Side-chain changes in a nanobody modelled against a cupin-domain protein

The starting design is a nanobody (VHH) that sits across a patch of strands and loops on its target, a Cupin type-2 domain-containing protein from Actinomycetes. All structures and outcomes here are computational predictions, and none has been checked by experiment.

Target sequence: MTDPRLTATGDPDAPPGIGWDVIDLPGAPFTVARLSVAPGCTTPIDSHAVTEVWVVARGSGELRYDGAAGIRLTEGDAVRFVPPRTHQLVNDGTETMVVHSVYWLDAR

Starting design: QVQLQESGGGLVQAGGSLRLSCAASGNISNSYVMGWYRQAPGKEREFVAGILKGVTAYADSVKGRFTISRDNAKNTVYLQMNSLKPEDTAVYYCAAKLPTRILDYWGQGTQVTVSS

The two are predicted to dock like this:
């Protein structure tokens, strides 16, 4: 039996109010993940060697990118993070914000 | 969940080579970006090399001299360092990172000292 649906694995060490569910795709050069940020919560400031794209699936919030504040994200918006610039998401709303992430390492 | 232990550091003359190893305990999925970082006295920790799903990336300062590799069967990541320079002197850290975490997994570090 072939089932095309994928299963996500949660990160048990995620900070309170932050969910990170990873879908590993053996053989693919990228990984898909889902970030969830509870109302009133802020992600850690993150920096990494991978290129990462976010697409907002639900909710809205403030993106702080490379130390700057004031970038508003809403449903359907997409952003790309260039290594090693920092990013942080603030959910200043009343609903859980859900963001889909795709990340990969560019050869260099 | 994941614990990292570096080995292979030491003292070497300029032009020499060292191979660092990073043994991981626990199940490291292909979703983790494995990498090497280094910190010289008085400087910030900087990226050296990373590997994810067979793709490798290097800091400009080490490209062509250092090679990162991963042996999934041994749950180990390596850094082959050739043509070492005094500027490569630092504590080298192995890291396993998932995006969005401030508290990534880090080893304790291994000292590399390159004498002129």

Numbering is sequential along each chain, with no antibody scheme applied, and residues belong to the binder unless marked as the target's. In CDR1, the S31 backbone hydrogen-bonds to target Y103. CDR2 lies along the target's C-terminal stretch, Y103 to R108, and extends K53 toward the target loop running from D24 to F30. In CDR3, P99 and T100 rest against target W20, while R101 forms salt bridges with target D11 and D13. Each candidate is a mutation of the incumbent, the best design so far, and is compared with it.

If A57Y is made, the binder is predicted to bind the target less well. The CDR2 alanine lies against target L105 and R108, whereas tyrosine keeps only R108. Contacts with target A49 and V50 also disappear, suggesting that the ring disturbs the fit beyond its own site.

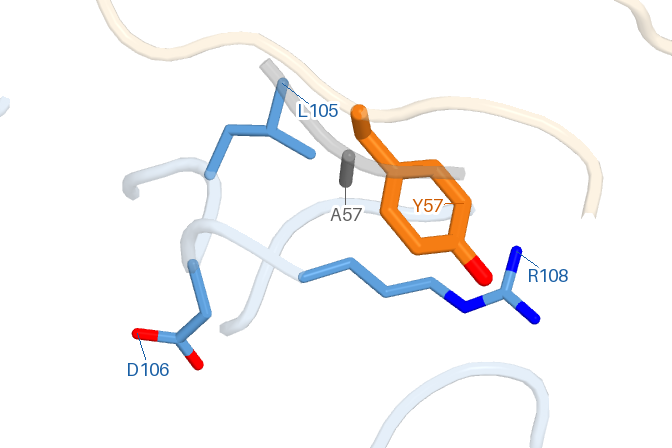
A57Y beside target L105, D106 and R108, with the old side chain in gray, the new one in orange and target residues in blue. Throughout, dashed lines are the polar contacts of just the one model drawn; some don't hold up in repeat predictions, and the text doesn't count them.

For binding to the target, P99Y is predicted to be detrimental. The CDR3 proline nestles among target W20, H48 and Y103, and tyrosine leaves these rings for target V22. K97 picks up target H48, but apparently cannot replace the close fit of proline against aromatic side chains.

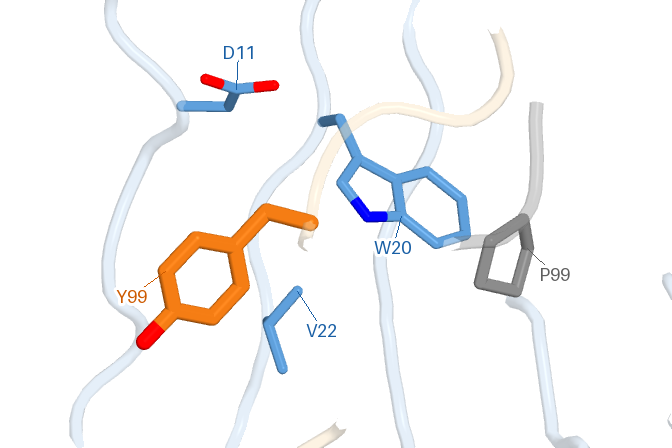
P99Y near target D11, W20 and V22, with the old binder laid onto the new pose.

What L52G produces in the model is essentially unaltered binding. The CDR2 leucine contacts target Y103, W104 and L105, while glycine only grazes L105. The binder shifts, bringing V33 to target L105 and framework Y37 to target H48 and A49, which may offset the loss. The starting design remains the incumbent.

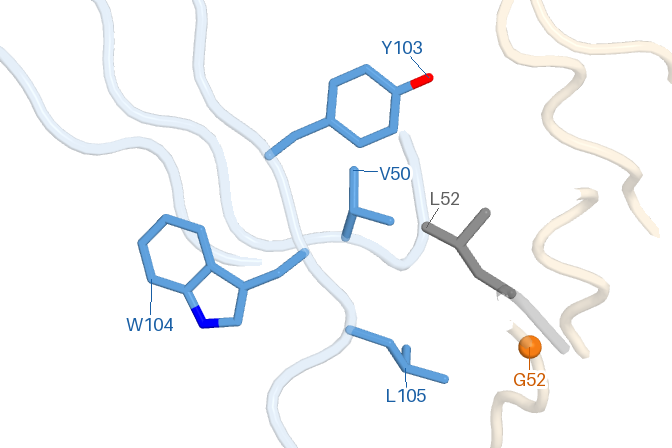
L52G with target V50, Y103, W104 and L105.

V55F weakens predicted binding. Valine in CDR2 rests on target L105 and A107, but phenylalanine meets target P29 instead, and K53 loses its own contact with that proline. The ring is probably too large for the place valine occupies.

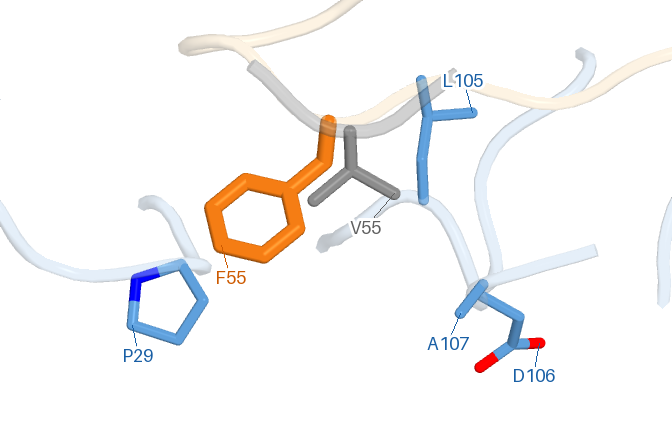
V55F with target P29, L105, D106 and A107.

If K53N is made, the binder is expected to bind less well. Lysine forms a salt bridge with target D24 and hydrogen-bonds to the backbone of target L25, A28 and F30. Asparagine keeps a contact with target P29 and bonds to target T31, but it lacks the charge and reach that appear to suit this loop.

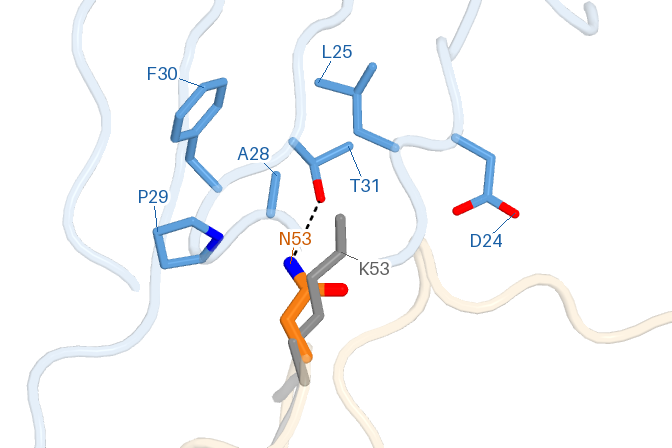
K53N with target D24, L25 and A28 through T31.

For predicted binding, K53S is also detrimental. Serine only brushes target A28, leaving neither the salt bridge nor the backbone hydrogen bonds. A polar group alone seems insufficient here.

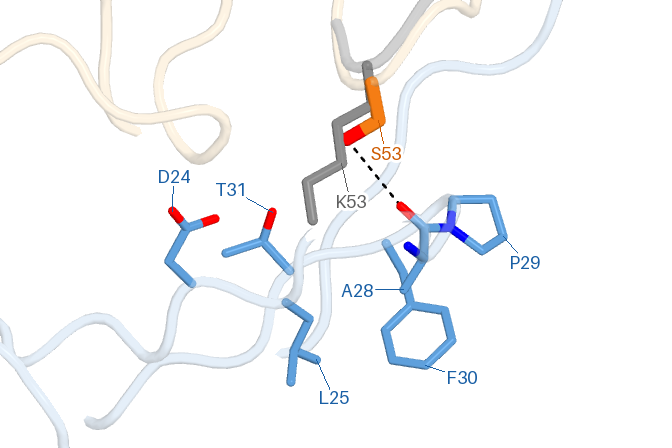
K53S with target D24, L25 and A28 through T31.

What Y58I yields is about the same computed binding. This CDR2 position pairs its backbone with that of target R108, and isoleucine preserves the pairing. A further hydrogen bond to that arginine and its contact with framework K63 are lost at little apparent cost. The incumbent keeps tyrosine.

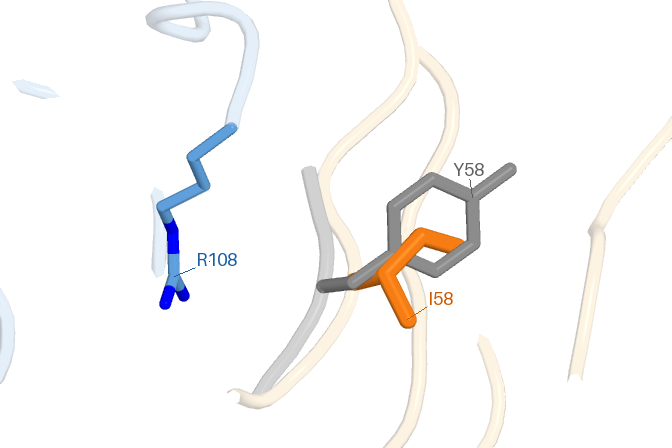
Y58I beside target R108.

L98M improves predicted binding and becomes the incumbent. The CDR3 leucine makes only glancing contact with target D11, W20 and Y103, and methionine is similarly peripheral to target W20, V22 and Y103. Nearby, R101 gains target D46 and L103 gains target D11, while Y105 loses its hydrogen bond to target D13. The flexible, unbranched side chain may let the loop settle more favorably.

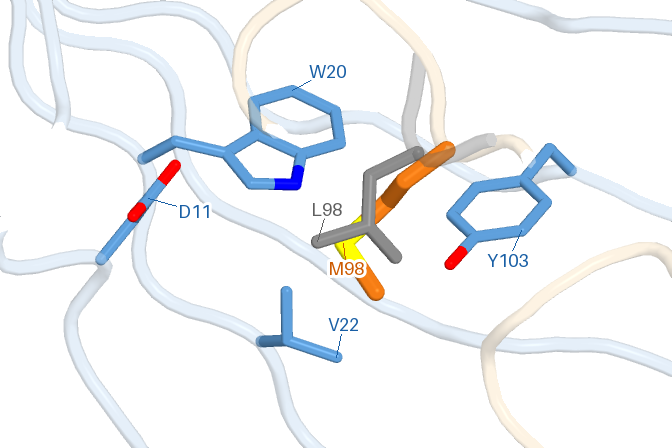
L98M with target D11, W20, V22 and Y103.

If I51F is made, the binder is predicted to bind far worse. Both side chains at this CDR2 position scarcely reach target L105, yet the pose changes. S31 loses its bond to target Y103, and P99 trades its packing against target W20 and H48 for a backbone hydrogen bond to W20 and contact with target V22. The effect is probably indirect, with the larger ring altering how CDR2 sits on the nanobody.

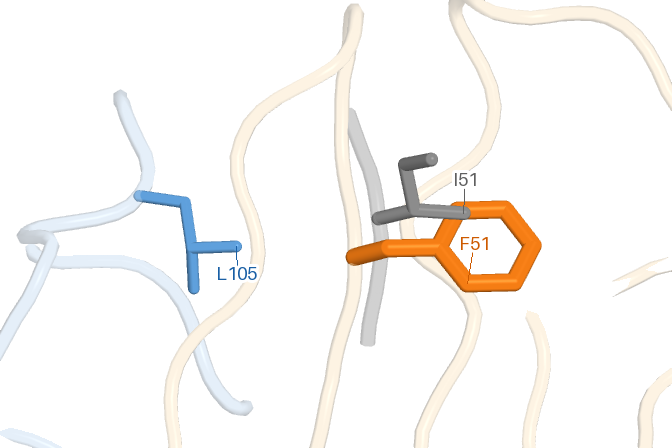
I51F beside target L105.

For binding to the target, L52T is modelled as detrimental. Threonine retains target L105 but gives up target Y103 and W104, and the binder shifts, with Y37 bonding to the target A49 backbone. Since glycine also gives up those aromatic residues without penalty, size alone is no explanation. The shifted pose may simply compensate less well here.

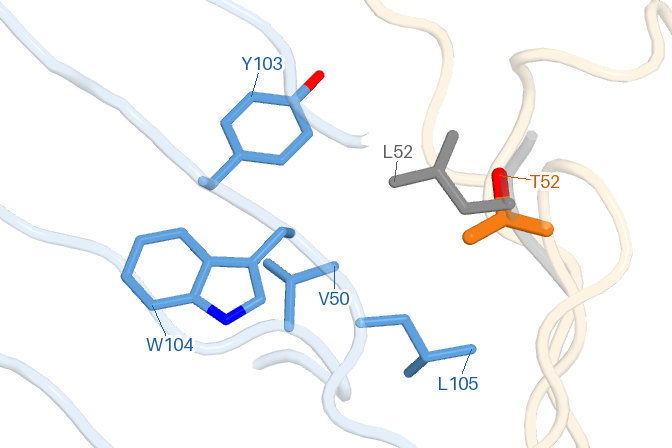
L52T with target V50, Y103, W104 and L105.

What Y58Q produces is little change in predicted binding, and it is not carried forward. Glutamine stays only loosely near target R108, and the backbone pairing is gone. That hydrogen bond therefore seems to contribute little.

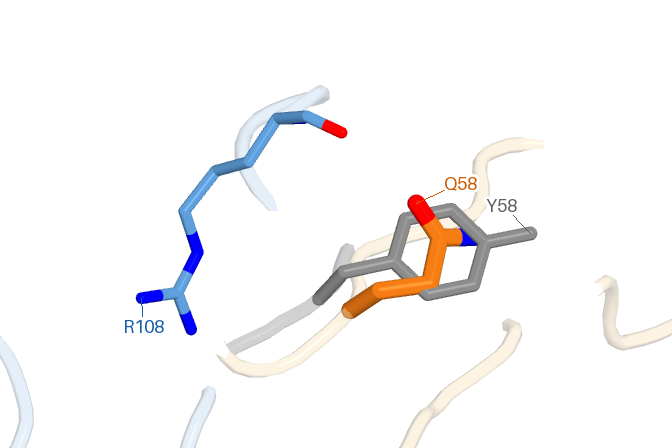
Y58Q beside target R108.

L52F improves modelled binding and joins L98M in the incumbent. Phenylalanine keeps leucine's contacts with target Y103, W104 and L105, and neighboring K53 now also lies against target F30. A broad ring plausibly fits this aromatic, hydrophobic surface better, outweighing lost CDR3 contacts with target P15 and D11.

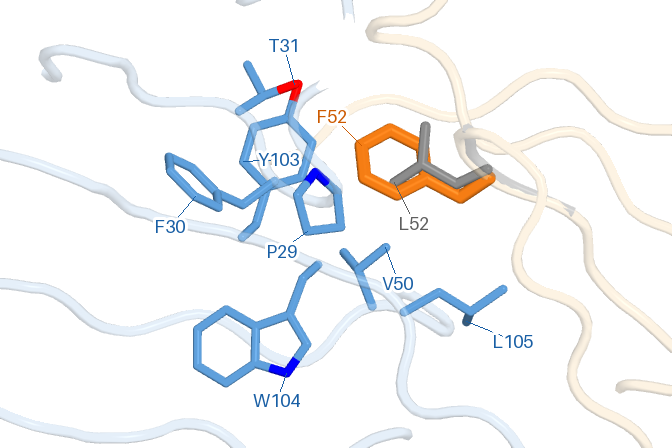
L52F with target P29 through T31, V50 and Y103 through L105.

If P99T is made, binding is expected to be much weaker. Threonine retains target W20, H48 and Y103 and adds target E52, so the contacts do not explain the drop. Together with the tyrosine result, this suggests that proline's ring shape or its restraint of the CDR3 backbone matters.

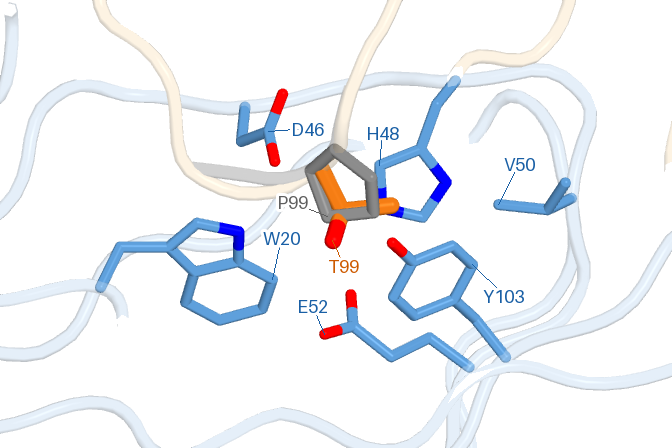
P99T with target W20, D46, H48, V50, E52 and Y103.

For predicted binding, A57V is strongly detrimental. Valine touches target L105 and R108 just as alanine does, and only the contact between K63 and target R108 is lost, too little to account for the result. As tyrosine also fares worse, the position may have little room beyond a methyl group.

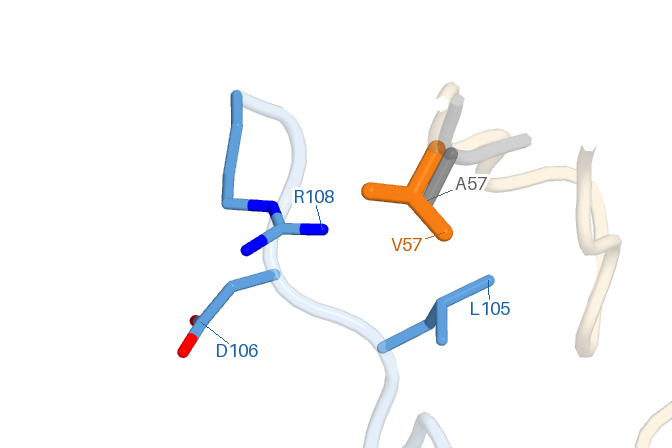
A57V with target L105, D106 and R108.

What K53A produces is weaker computed binding. Alanine still touches target P29, but the salt bridge to target D24 and the hydrogen bonds to the loop backbone and target T31 vanish. New nonpolar contacts, including F52 with target F30, apparently do not make up for the missing charged tip.

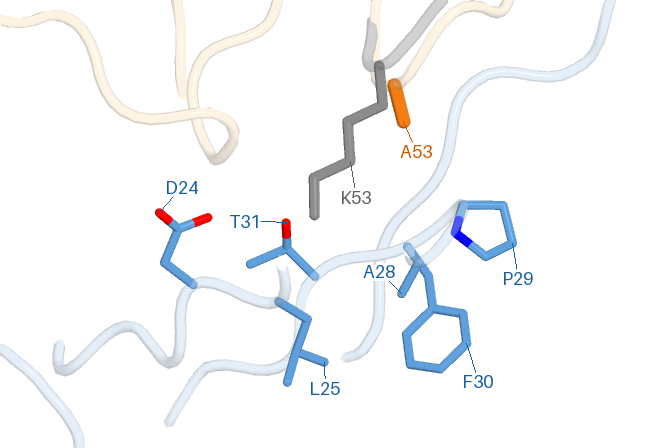
K53A with target D24, L25 and A28 through T31.

T100N improves predicted binding and is added to the incumbent. In CDR3, asparagine keeps threonine's contact with target W20 and its backbone hydrogen bond to target D46. The gains lie elsewhere, as S31 bonds to target D24 and T31 and F52 reaches target F30. A subtle adjustment across the interface is a likelier cause than any direct contact of the amide.

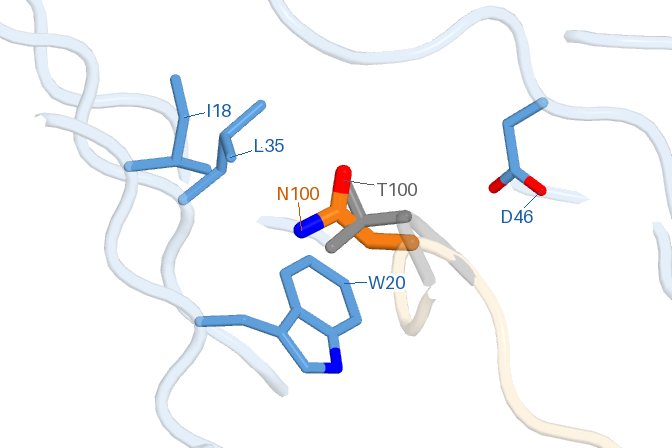
T100N with target I18, W20, L35 and D46.

If the reversion F52L is made, the binder is predicted to bind less well. Leucine holds target Y103, W104 and L105 but misses target F30, and the S31 bonds to target D24 and T31 are lost. The ring thus appears to support the CDR1 contacts as well as its own.

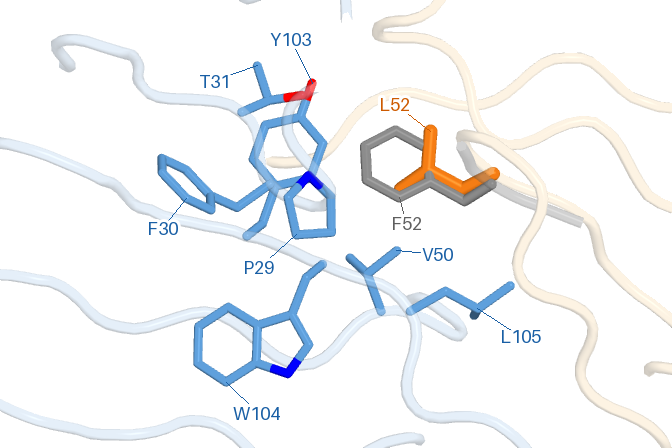
F52L with target P29 through T31, V50 and Y103 through L105.

For binding to the target, S31I is predicted to be severely detrimental. The CDR1 serine hydrogen-bonds to target D24 and T31 and, through its backbone, to target Y103. Isoleucine finds no stable partner, the binder shifts, and F52 and K53 no longer rest against target F30. A branched hydrocarbon probably suits this polar site poorly.

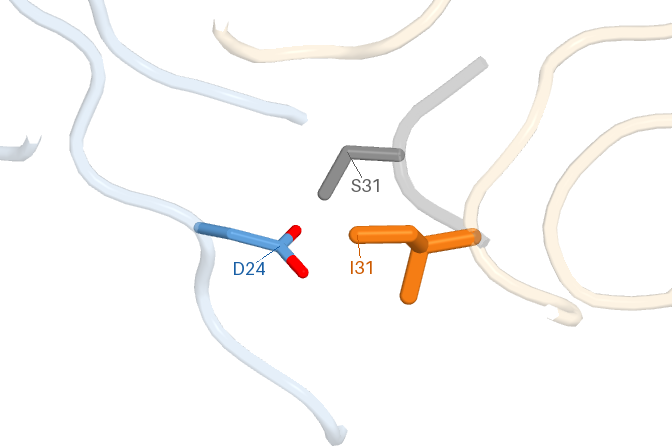
S31I near target D24, with the old binder laid onto the new pose.

N30G has no appreciable effect on predicted binding. The CDR1 asparagine only skims target D24, whereas glycine bonds to it through the backbone. K53 meanwhile loses its hydrogen bonds to target A28 and F30, so gain and loss may cancel. The incumbent keeps asparagine.

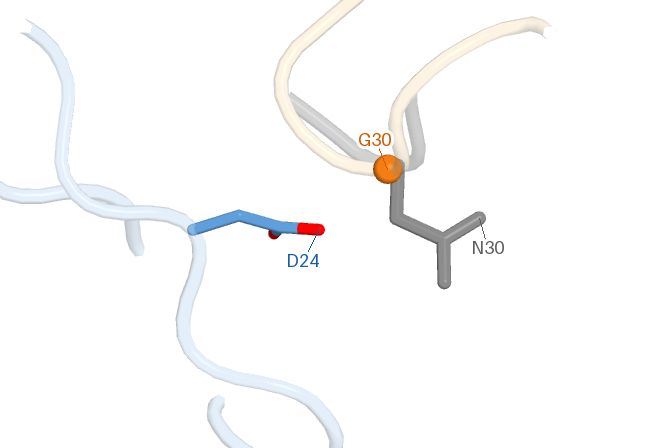
N30G beside target D24.

The best design overall is L52F+L98M+T100N. Its predicted binding is far better than that of the starting design, and its interface is modelled with confidence.

Final design: QVQLQESGGGLVQAGGSLRLSCAASGNISNSYVMGWYRQAPGKEREFVAGIFKGVTAYADSVKGRFTISRDNAKNTVYLQMNSLKPEDTAVYYCAAKMPNRILDYWGQGTQVTVSS

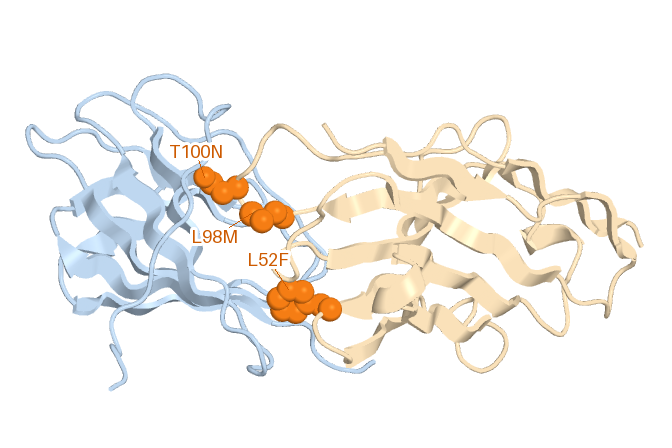
The whole final complex, with the target in pale blue, the binder in pale orange and the side chains that differ from the start as orange spheres.

The predictions favor a binder that engages both the target's aromatic surface and the loop beginning at its D24. At that loop, they prefer a long, positively charged lysine at binder position 53 and a small hydrogen-bonding serine at 31. An aromatic ring at 52 spans target F30 and Y103 to L105, while compact valine at 55 and alanine at 57 fit along the target's tail. In CDR3, they favor proline at 99 against target W20, H48 and Y103, flanked by methionine at 98 and asparagine at 100, whose benefits appear indirect. R101 pairs with the target's acidic D11 and D13, although no candidate tests its importance.

Binder positions 30 and 58 tolerate the substitutions tried. The changes to avoid, on these predictions, are added bulk at 51, 55 or 57, threonine at 52, a short neutral side chain at 53, a branched hydrophobic one at 31, and replacement of the proline at 99.